Variants of a minibinder against the glutamine transport ATP-binding protein GlnQ

Target, GlnQ from Actinomycetes: MFENVDLDVPAGAILVVHGAAGTGRTCLLLALAGRMRLASGAVRVGAHVLPDDHREVRRTVAVAAAGPALALEPRLRVGELIAERTWLAPGVTTAAVRAALDAVGLDVPGTLTAEELGTAGSARLALALSLAERPGAIVLDDLDRDCTPGQRREVWAAARQVAKTGVTLLTGSARPAPAELDTVPFELPALSTDRLPGDPAQEEAR

Starting binder, 82 residues: SEPFFRNEDGEGPEAAPRNPKELLPGAGIEIYQEIRRKYGALIAEAKAEREAAGKSDKKTIREIDQRIAKLRYERKVEILNN

Structure prediction before any mutation:
């Protein structure tokens, strides 16, 4: 337990930032990944405290998805996305990715594109690719968007399995997390979203 | 445990906000929005060219789709490295 923090997300916990999809939620999650500075406040993310440990958080937190601008390329095939990750991320092997795909319960042909997987399948693929990097935490925003009840159960089950490995999850959703999961909630204040310039998320092409 | 912030009335050298309403991204919001506007305009232009090419010109459509994917990748890299 850490004193004098405004939000405490212990290692292996699942944070859910509640609020409408948009720039405010995405930017908060990027700040928690060390990709942006907090304007104010202190947050425990696993073993680190922001803002003081900004560089350690940046180095140990993977961003699986954070809004449309930080999503898997929709026209790339699963096999291509796996290969790309093994080329770009040090220490990521095909075996590590396969183990991560098993953990998230994703078994699909490598010839399917990320777009053809749908939002639930893409979320699980993004989660697996980040998990294979052996991060301390993963950002996965909007993980249950446009999901059927069955797809939602699959996505949250995958999140639970990842958290069980000791990885901290930093998520965002407009919907309440499933009641059976132990999560750390954080409600995005309406005032913080009112301070942002016009939200281009609605304008952004897929 | 080791405290990272002191609990002072905002006057100390290490004063930190304790109000969750102030847990906001800072100057990075404007940079993030600028990057999104830049690439948004480029992607929108490419999509307009795609629409104008007509569906029968598959080579041109394929080349435009590759350009859009490259723009999306560059946007992602720029956001994550900022």
């Amino acid at each position: 337990m850490f004193e004098n923090v405004d939000l405490d997300v212990p290692a292996g916990a699942i944070l859910v930032v509640h609020g409408a999809a948009g720039t405010g939620r995405t930017c908060l999650l990027l700040a928690l990944a060390g990709r942006m500075r907090l304007a104010s406040g202190a947050v425990r993310v696993g073993a680190h405290v922001l803002p003081d440990d900004h560089r350690e958080v940046r180095r140990t937190v993977a961003v699986a998805a954070a809004g449309p601008a930080l999503a898997l390329e929709p026209r790339l095939r699963v096999g291509e996305l796996i290969a790309e990750r093994t080329w770009l991320a040090p220490g990521v092997t095909t075996a590590a990715v396969r183990a991560a795909l098993d953990a998230v319960g994703l078994d699909v042909p490598g010839t399917l594109t990320a777009e053809e997987l749908g939002t639930a399948g893409s979320a699980r693929l993004a989660l697996a690719l980040s998990l294979a990097e052996r991060p301390g935490a993963i950002v996965l925003d909007d993980l249950d968007r446009d999901c059927t009840p069955g797809q939602r159960r699959e996505v949250w089950a995958a999140a639970r399995q990842v958290a069980k490995t000791g990885v901290t999850l930093l998520t965002g959703s407009a919907r309440p997390a499933p009641a059976e999961l132990d999560t750390v909630p954080f409600e995005l204040p309406a005032l913080s979203t009112d301070r942002l310039p016009g939200d281009p998320a609605q304008e952004e092409a897929r | 445990s080791e405290p990272f912030f002191r609990n002072e009335d905002g006057e100390g050298p290490e004063a930190a906000p304790r109000n969750p309403k102030e847990l906001l991204p800072g100057a990075g919001i404007e940079i993030y929005q600028e990057i999104r506007r830049k690439y948004g305009a480029l992607i929108a232009e490419a999509k307009a060219e795609r629409e104008a090419a007509g569906k029968s010109d598959k080579k041109t459509i394929r080349e435009i789709d590759q350009r859009i994917a490259k723009l999306r990748y560059e946007r992602k890299v720029e956001i994550l490295n900022n």

The binder's first helix lies against target Thr23, Thr26, Cys27 and Leu30. Its second follows the target loop from Ala69 to Arg75 and reaches target Arg35, Arg58 and Glu204, while the binder loop preceding the helices meets hydrophobic target residues such as Leu7 and Val43. All structures and outcomes here are computed predictions, untested by experiment.

Round 1 changes the binder by Pro3Asn + Tyr32Asn + Arg72Lys. Pro3 has no steady partner, Tyr32 covers target Thr23, Thr26, Cys27 and Leu30, and Arg72 forms a salt bridge with target Glu73. Predicted binding is greatly reduced, and no reliable pose emerges. Losing the aromatic ring is a plausible cause, though it is not isolated.

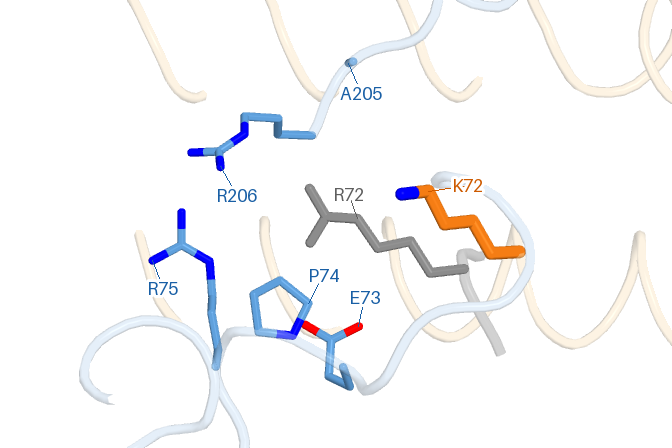
Arg72Lys overlaid on the earlier pose near target Glu73 and Pro74, with the old side chain gray, the new one orange and target residues blue. Only one of the repeated predictions is pictured each time, with dashes for its possible hydrogen bonds; a bond that most other predictions lack is treated as absent in the text.

Round 2 makes Ile79Glu, at a second-helix position resting on target Leu70. The change is predicted to be very harmful. The binder cannot be placed with confidence, probably because a carboxylate is a poor partner for leucine's hydrocarbon side chain.

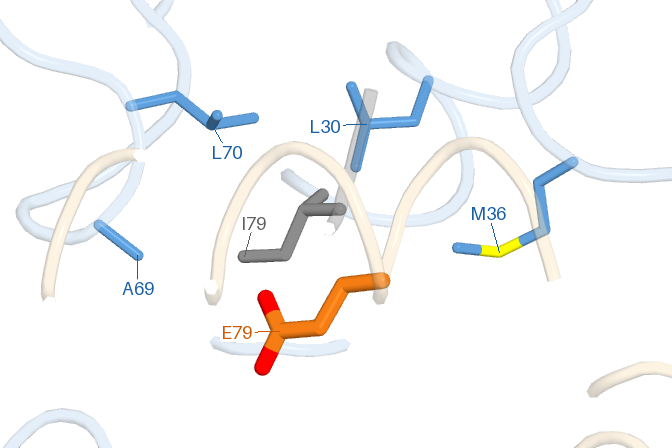
Ile79Glu on the earlier pose, with target Leu30, Met36 and Leu70.

Round 3 tries Ser1Gly + Tyr32Leu + Arg72Leu. Ser1 has no regular contact, Tyr32 sits by target Cys27, and Arg72 meets target Glu73 and Pro74. The calculation strongly disfavors the set and finds no dependable pose. Leucine presumably replaces neither a broad ring nor a positive charge well.

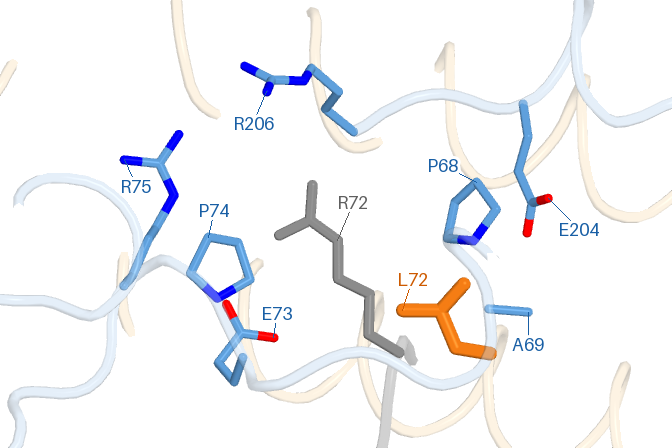
Arg72Leu on the earlier pose, with target Glu73, Pro74 and Glu204.

Round 4 alters the loop with Arg18Lys + Pro20Ala + Leu23Pro. Only Leu23 has steady contacts, with target Leu7, Gly41, Val43 and Phe186. The variant is predicted to bind more weakly. Its placement is uncertain; proline may both shrink the hydrophobic contact and constrain the backbone.

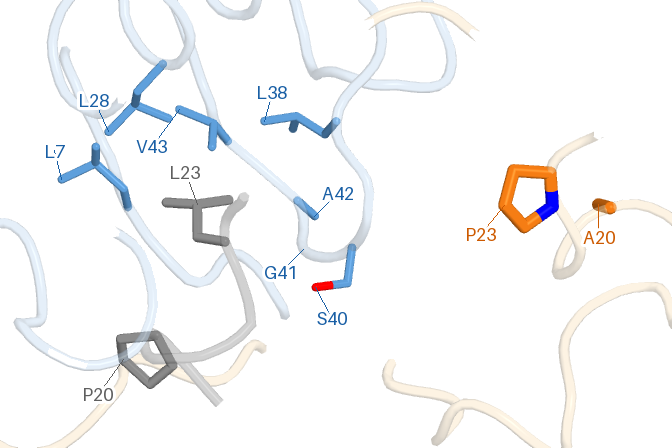
Leu23Pro and Pro20Ala on the earlier pose, with target Leu7, Gly41 and Val43.

Round 5 brings Glu22Gly + Arg75Ile + Leu80Pro. Glu22 grazes target Ser40 and Gly41, and binder Arg75 pairs with target Glu204. Leu80 nestles among target Arg35, Val63 and Leu70, its backbone hydrogen-bonded to target Arg35 and Arg58. The set is predicted to be highly deleterious, leaving no clear pose. A lost salt bridge and a distorted helix end could both contribute.

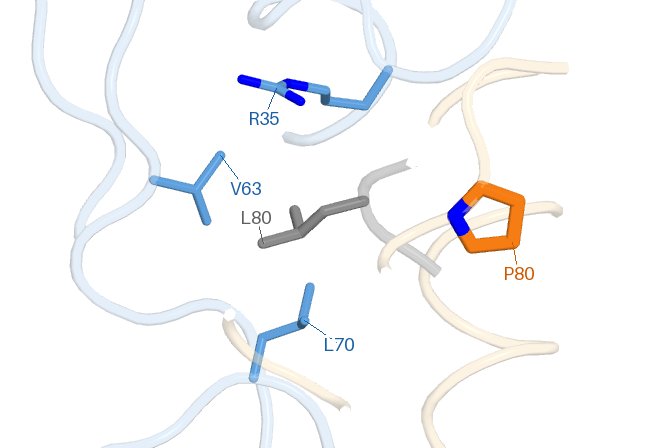
Leu80Pro on the earlier pose, with target Arg35, Val63 and Leu70.

Round 6 makes Pro20Ile, at a loop position with no steady target contact. Predicted binding is improved, and this variant replaces the start as the current lead. The pose shifts, but Ile20 also lacks a regular partner, so its contacts do not explain the gain. Removing proline may let the loop settle differently.

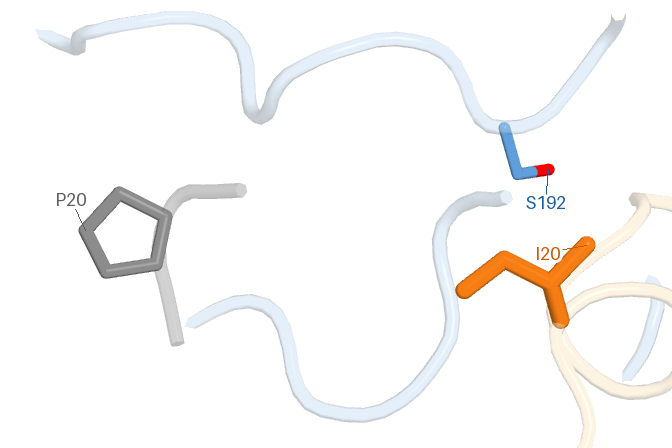
Pro20Ile near target Ser192, with the old binder overlaid on the new pose.

Round 7 tests Gln33Arg + Asp65Glu + Arg75Asn. In the current lead, these helical residues touch target Thr23, Arg75 and Ala69, respectively. The variant is predicted to bind far more weakly. With three contacts altered and no trustworthy pose, the cause remains open.

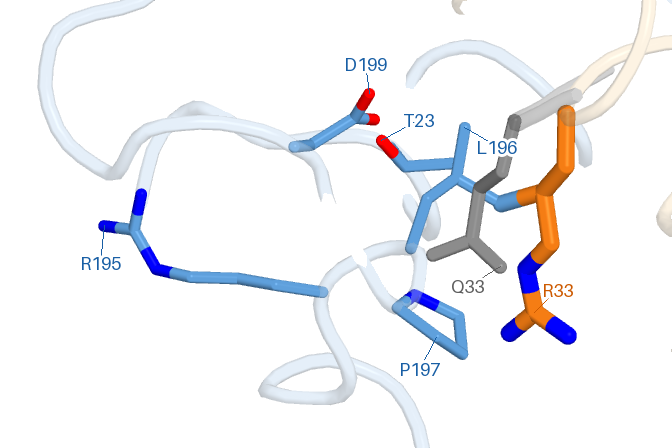
Gln33Arg with target Thr23, Leu196 and Asp199.

Round 8 applies Leu24Val + Arg75Phe + Leu80Tyr. Leu24 brushes target Ala39 and Thr193, binder Arg75 rests on target Ala69, and Leu80 lies against target Arg35, Val63 and Leu70. Predicted binding is sharply reduced, and the pose is unresolved. The aromatic rings may fit poorly along the second helix's contact face.

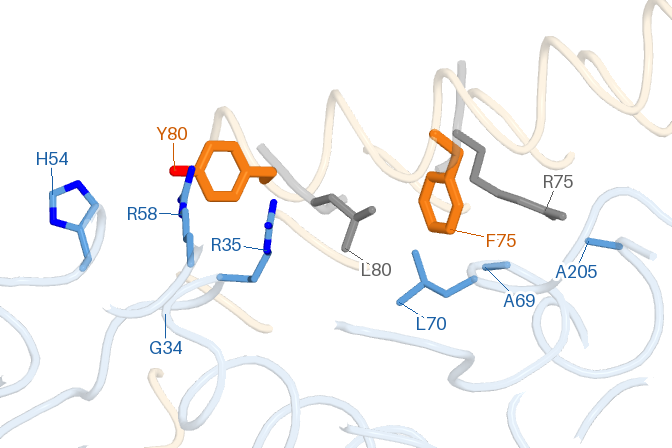
Leu80Tyr and Arg75Phe on the earlier pose, with target Arg35, Ala69 and Leu70.

Round 9 introduces Lys21Arg + Arg36Val. Lys21 has no steady partner, while Arg36, in the first helix, touches target Ala69 and Gln202. The pair is predicted to be helpful and joins the current lead. Arg21 skims target Asp194 and Leu196, Val36 meets target Pro200 and Ala201, and binder Arg72 gains a salt bridge to target Glu204. A compact nonpolar side chain may suit that proline and alanine, though neither change is tested alone.

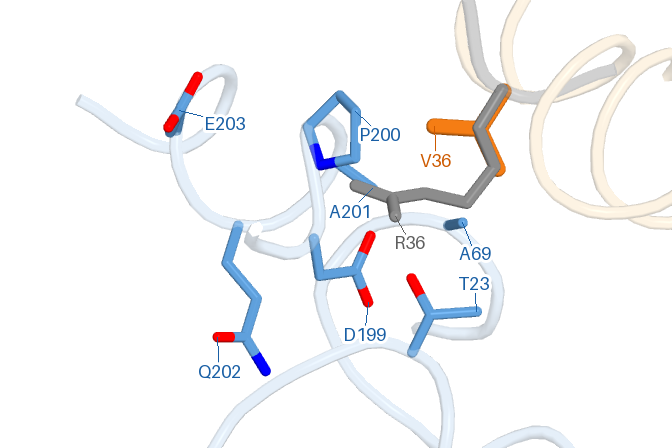
Arg36Val with target Ala69, Pro200, Ala201 and Gln202.

Round 10 combines Pro13Ser + Pro25Asp + Ala69Val. Pro13 touches target Asn4 and Val5, Pro25 lies along target Arg37 to Ala39, and binder Ala69 meets target Glu73. The calculation favors the set, which is carried forward. Ser13 only grazes target Asn4, Asp25 makes a backbone-to-backbone hydrogen bond with target Arg37, and Val69 reaches target Glu73 and Arg75. Binder Ile20 also now engages target Ser192. Replacing proline frees a backbone NH, and valine adds packing surface; either could contribute.

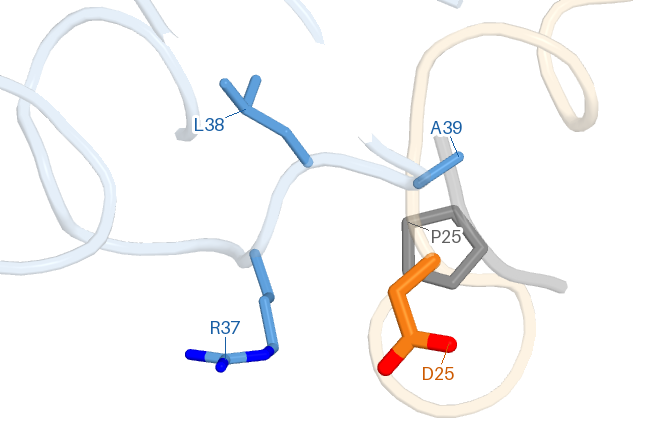
Pro25Asp with target Arg37, Leu38 and Ala39.

Round 11 tries Glu14Ser + Ile20His. Glu14 touches target Asn4, and Ile20 contacts target Gly24 and Ser192. Predicted binding is essentially unchanged, so the current lead stays. Neither new residue holds a contact, but binder Asp25 gains a salt bridge to target Arg37, which may help offset the losses.

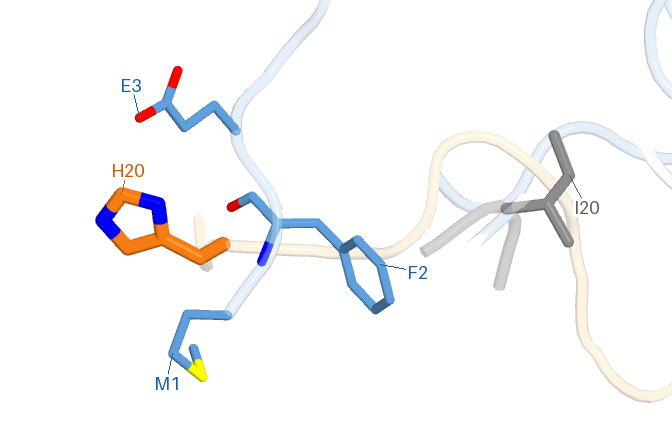
Ile20His with target Met1, Phe2 and Glu3, the old binder overlaid on the new pose.

Round 12 makes Val69Glu + Arg72Gly + Leu80Glu in the second helix. Val69 touches target Glu73 and Arg75, Arg72 bridges target Glu73 and Glu204, and Leu80 contacts target Arg35, Val63 and Leu70. The set is predicted to be very harmful. In a shifted pose, Glu69 meets target Leu76, Gly72 has no partner, and Glu80 pairs with target Arg35 but leaves Val63 and Leu70. The new salt bridge apparently cannot repay the lost packing and charge pairing, and glycine may also loosen the helix.

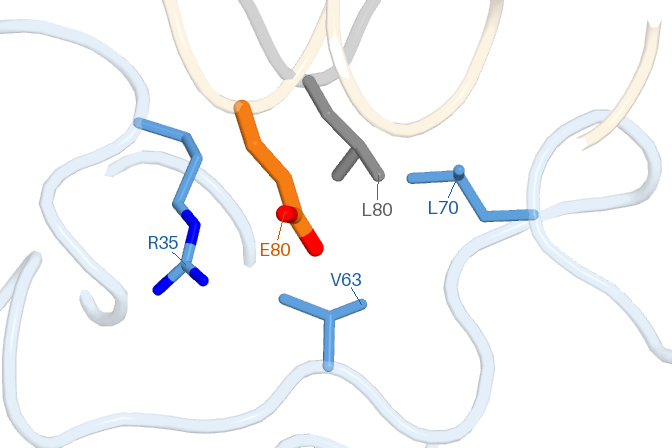
Leu80Glu with target Arg35, Val63 and Leu70.

Round 13 tests Glu2His, where the binder backbone hydrogen-bonds to that of target Ala11. The change is predicted to be neutral and is not kept. The pose shifts, His2 has no steady contact, and binder Phe4 loses target Val9, Ala11 and Val45. Gains elsewhere, including a hydrogen bond from binder Tyr32 to target Asp199, may compensate.

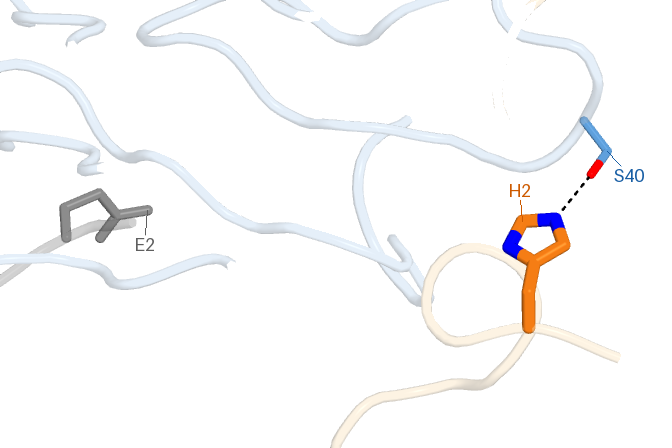
Glu2His with target Ser40, the old binder overlaid on the new pose.

Round 14 puts Phe5Asp + Asn7Leu in the binder's strand. The old residues pair through their backbones with target Val9 and Leu7, and Phe5 lies among hydrophobic target residues including Leu32, Val45 and Leu170. The pair is predicted to be harmless, though the current lead remains. Both positions disengage as the pose shifts, while binder Glu22 and Leu80 gain hydrogen bonds to target Ser40 and Arg58. The strand's contacts seem replaceable despite their extent.

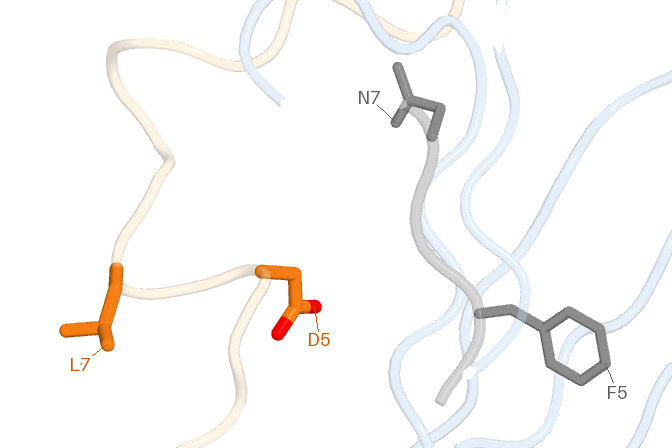
Phe5Asp and Asn7Leu, the old binder overlaid on the new pose, with no target residue near enough to draw.

Round 15 applies Asn7Ile + Leu24Ala + Leu80Trp. Asn7 hydrogen-bonds to target Val5 and Leu7, Leu24 rests on target Cys27 and Leu28, and Leu80 on target Arg35, Val63 and Leu70. The calculation strongly disfavors the set. Ile7 retains the backbone bond to target Leu7, Ala24 touches target Cys27 and Met36, and Trp80 keeps leucine's packing partners, while the binder loop loses bonds to target Leu191 and Ser192. Too little bulk at 24 or too much at 80 may be responsible.

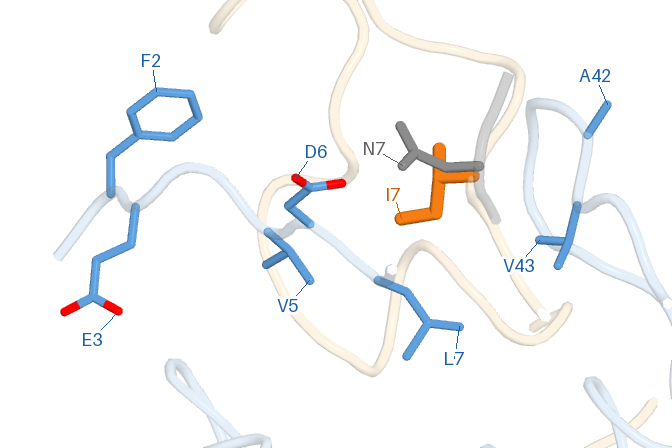
Asn7Ile with target Val5, Asp6 and Leu7.

Round 16 brings Asp9Asn + Arg18Phe + Lys76Leu. Asp9 brushes target Glu3, Arg18 has a backbone bond to target Leu191, and Lys76 lies on target Leu70 while hydrogen-bonding to the backbone of target Ala71. Predicted binding is reduced. Asn9 has no partner, Phe18 switches to target Val5, and Leu76 keeps only the packing. Losing lysine's amino group or rearranging the loop could account for this.

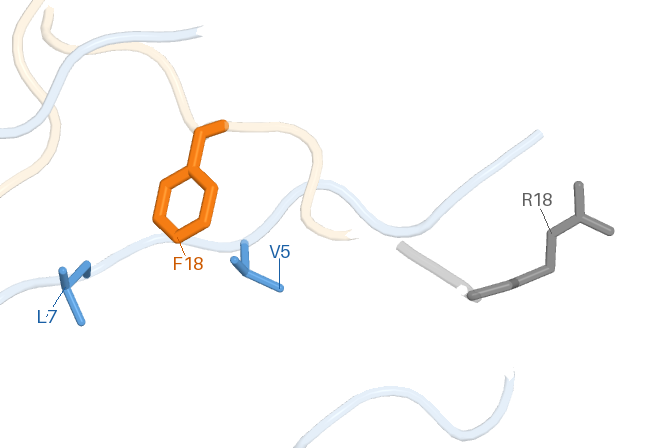
Arg18Phe with target Val5 and Leu7, the old binder overlaid on the new pose.

Round 17 tries Gly12His + Val36Leu + Arg72Tyr. Gly12 grazes target Asn4, Val36 rests on target Pro200, and Arg72 pairs with target Glu73 and Glu204. The set is predicted to be deleterious. His12 holds no contact, Leu36 only skims target Ala69, and Tyr72 touches target Glu204 without either salt bridge. The missing charge and a looser fit at 36 are likely contributors.

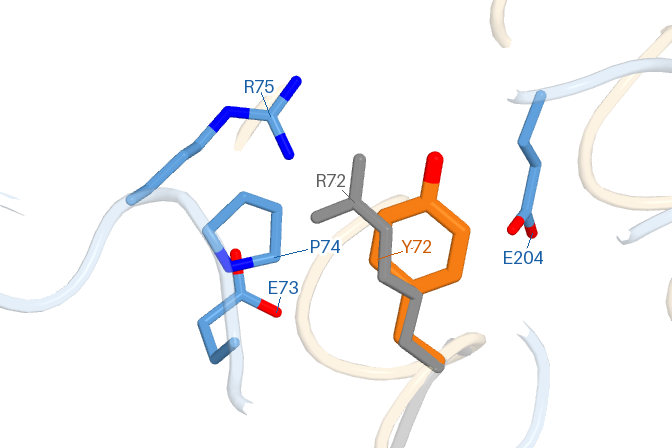
Arg72Tyr with target Glu73, Pro74 and Glu204.

The best design is the one from round 10, carrying Pro13Ser + Pro20Ile + Lys21Arg + Pro25Asp + Arg36Val + Ala69Val. It is predicted to bind far more tightly than the start, with a confidently modelled interface.

Its sequence: SEPFFRNEDGEGSEAAPRNIRELLDGAGIEIYQEIVRKYGALIAEAKAEREAAGKSDKKTIREIDQRIVKLRYERKVEILNN

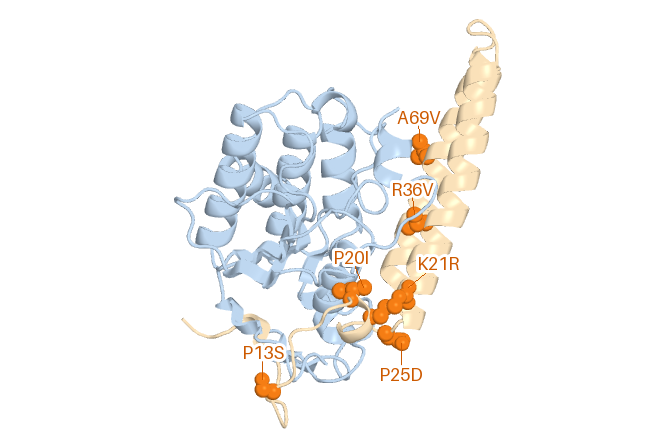
The whole final complex, target pale blue and binder pale orange, with side chains that differ from the start as orange spheres.

Against this target, the predictions favor a second helix that combines aliphatic packing with positive charge. Ile79 on target Leu70 has the clearest support, since glutamate alone there is strongly disfavored. Evidence from combined changes points to Leu80 against target Arg35, Val63 and Leu70, Arg72 between target Glu73 and Glu204, binder Arg75 beside target Glu204, and Lys76 reaching the backbone of target Ala71. Valine at binder position 69 also appears suitable.

On the first helix, the predictions favor aromatic Tyr32 by target Cys27 and compact Val36 on target Pro200. In the preceding loop, they favor keeping Leu23 and Leu24 and replacing proline at 20, and possibly at 13 and 25. The N-terminal strand appears more forgiving. The calculations argue against acidic residues at 79 or 80, proline or aromatic rings at 80, proline at 23, smaller side chains at 32, and giving up the basic residues at 72, 75 and 76.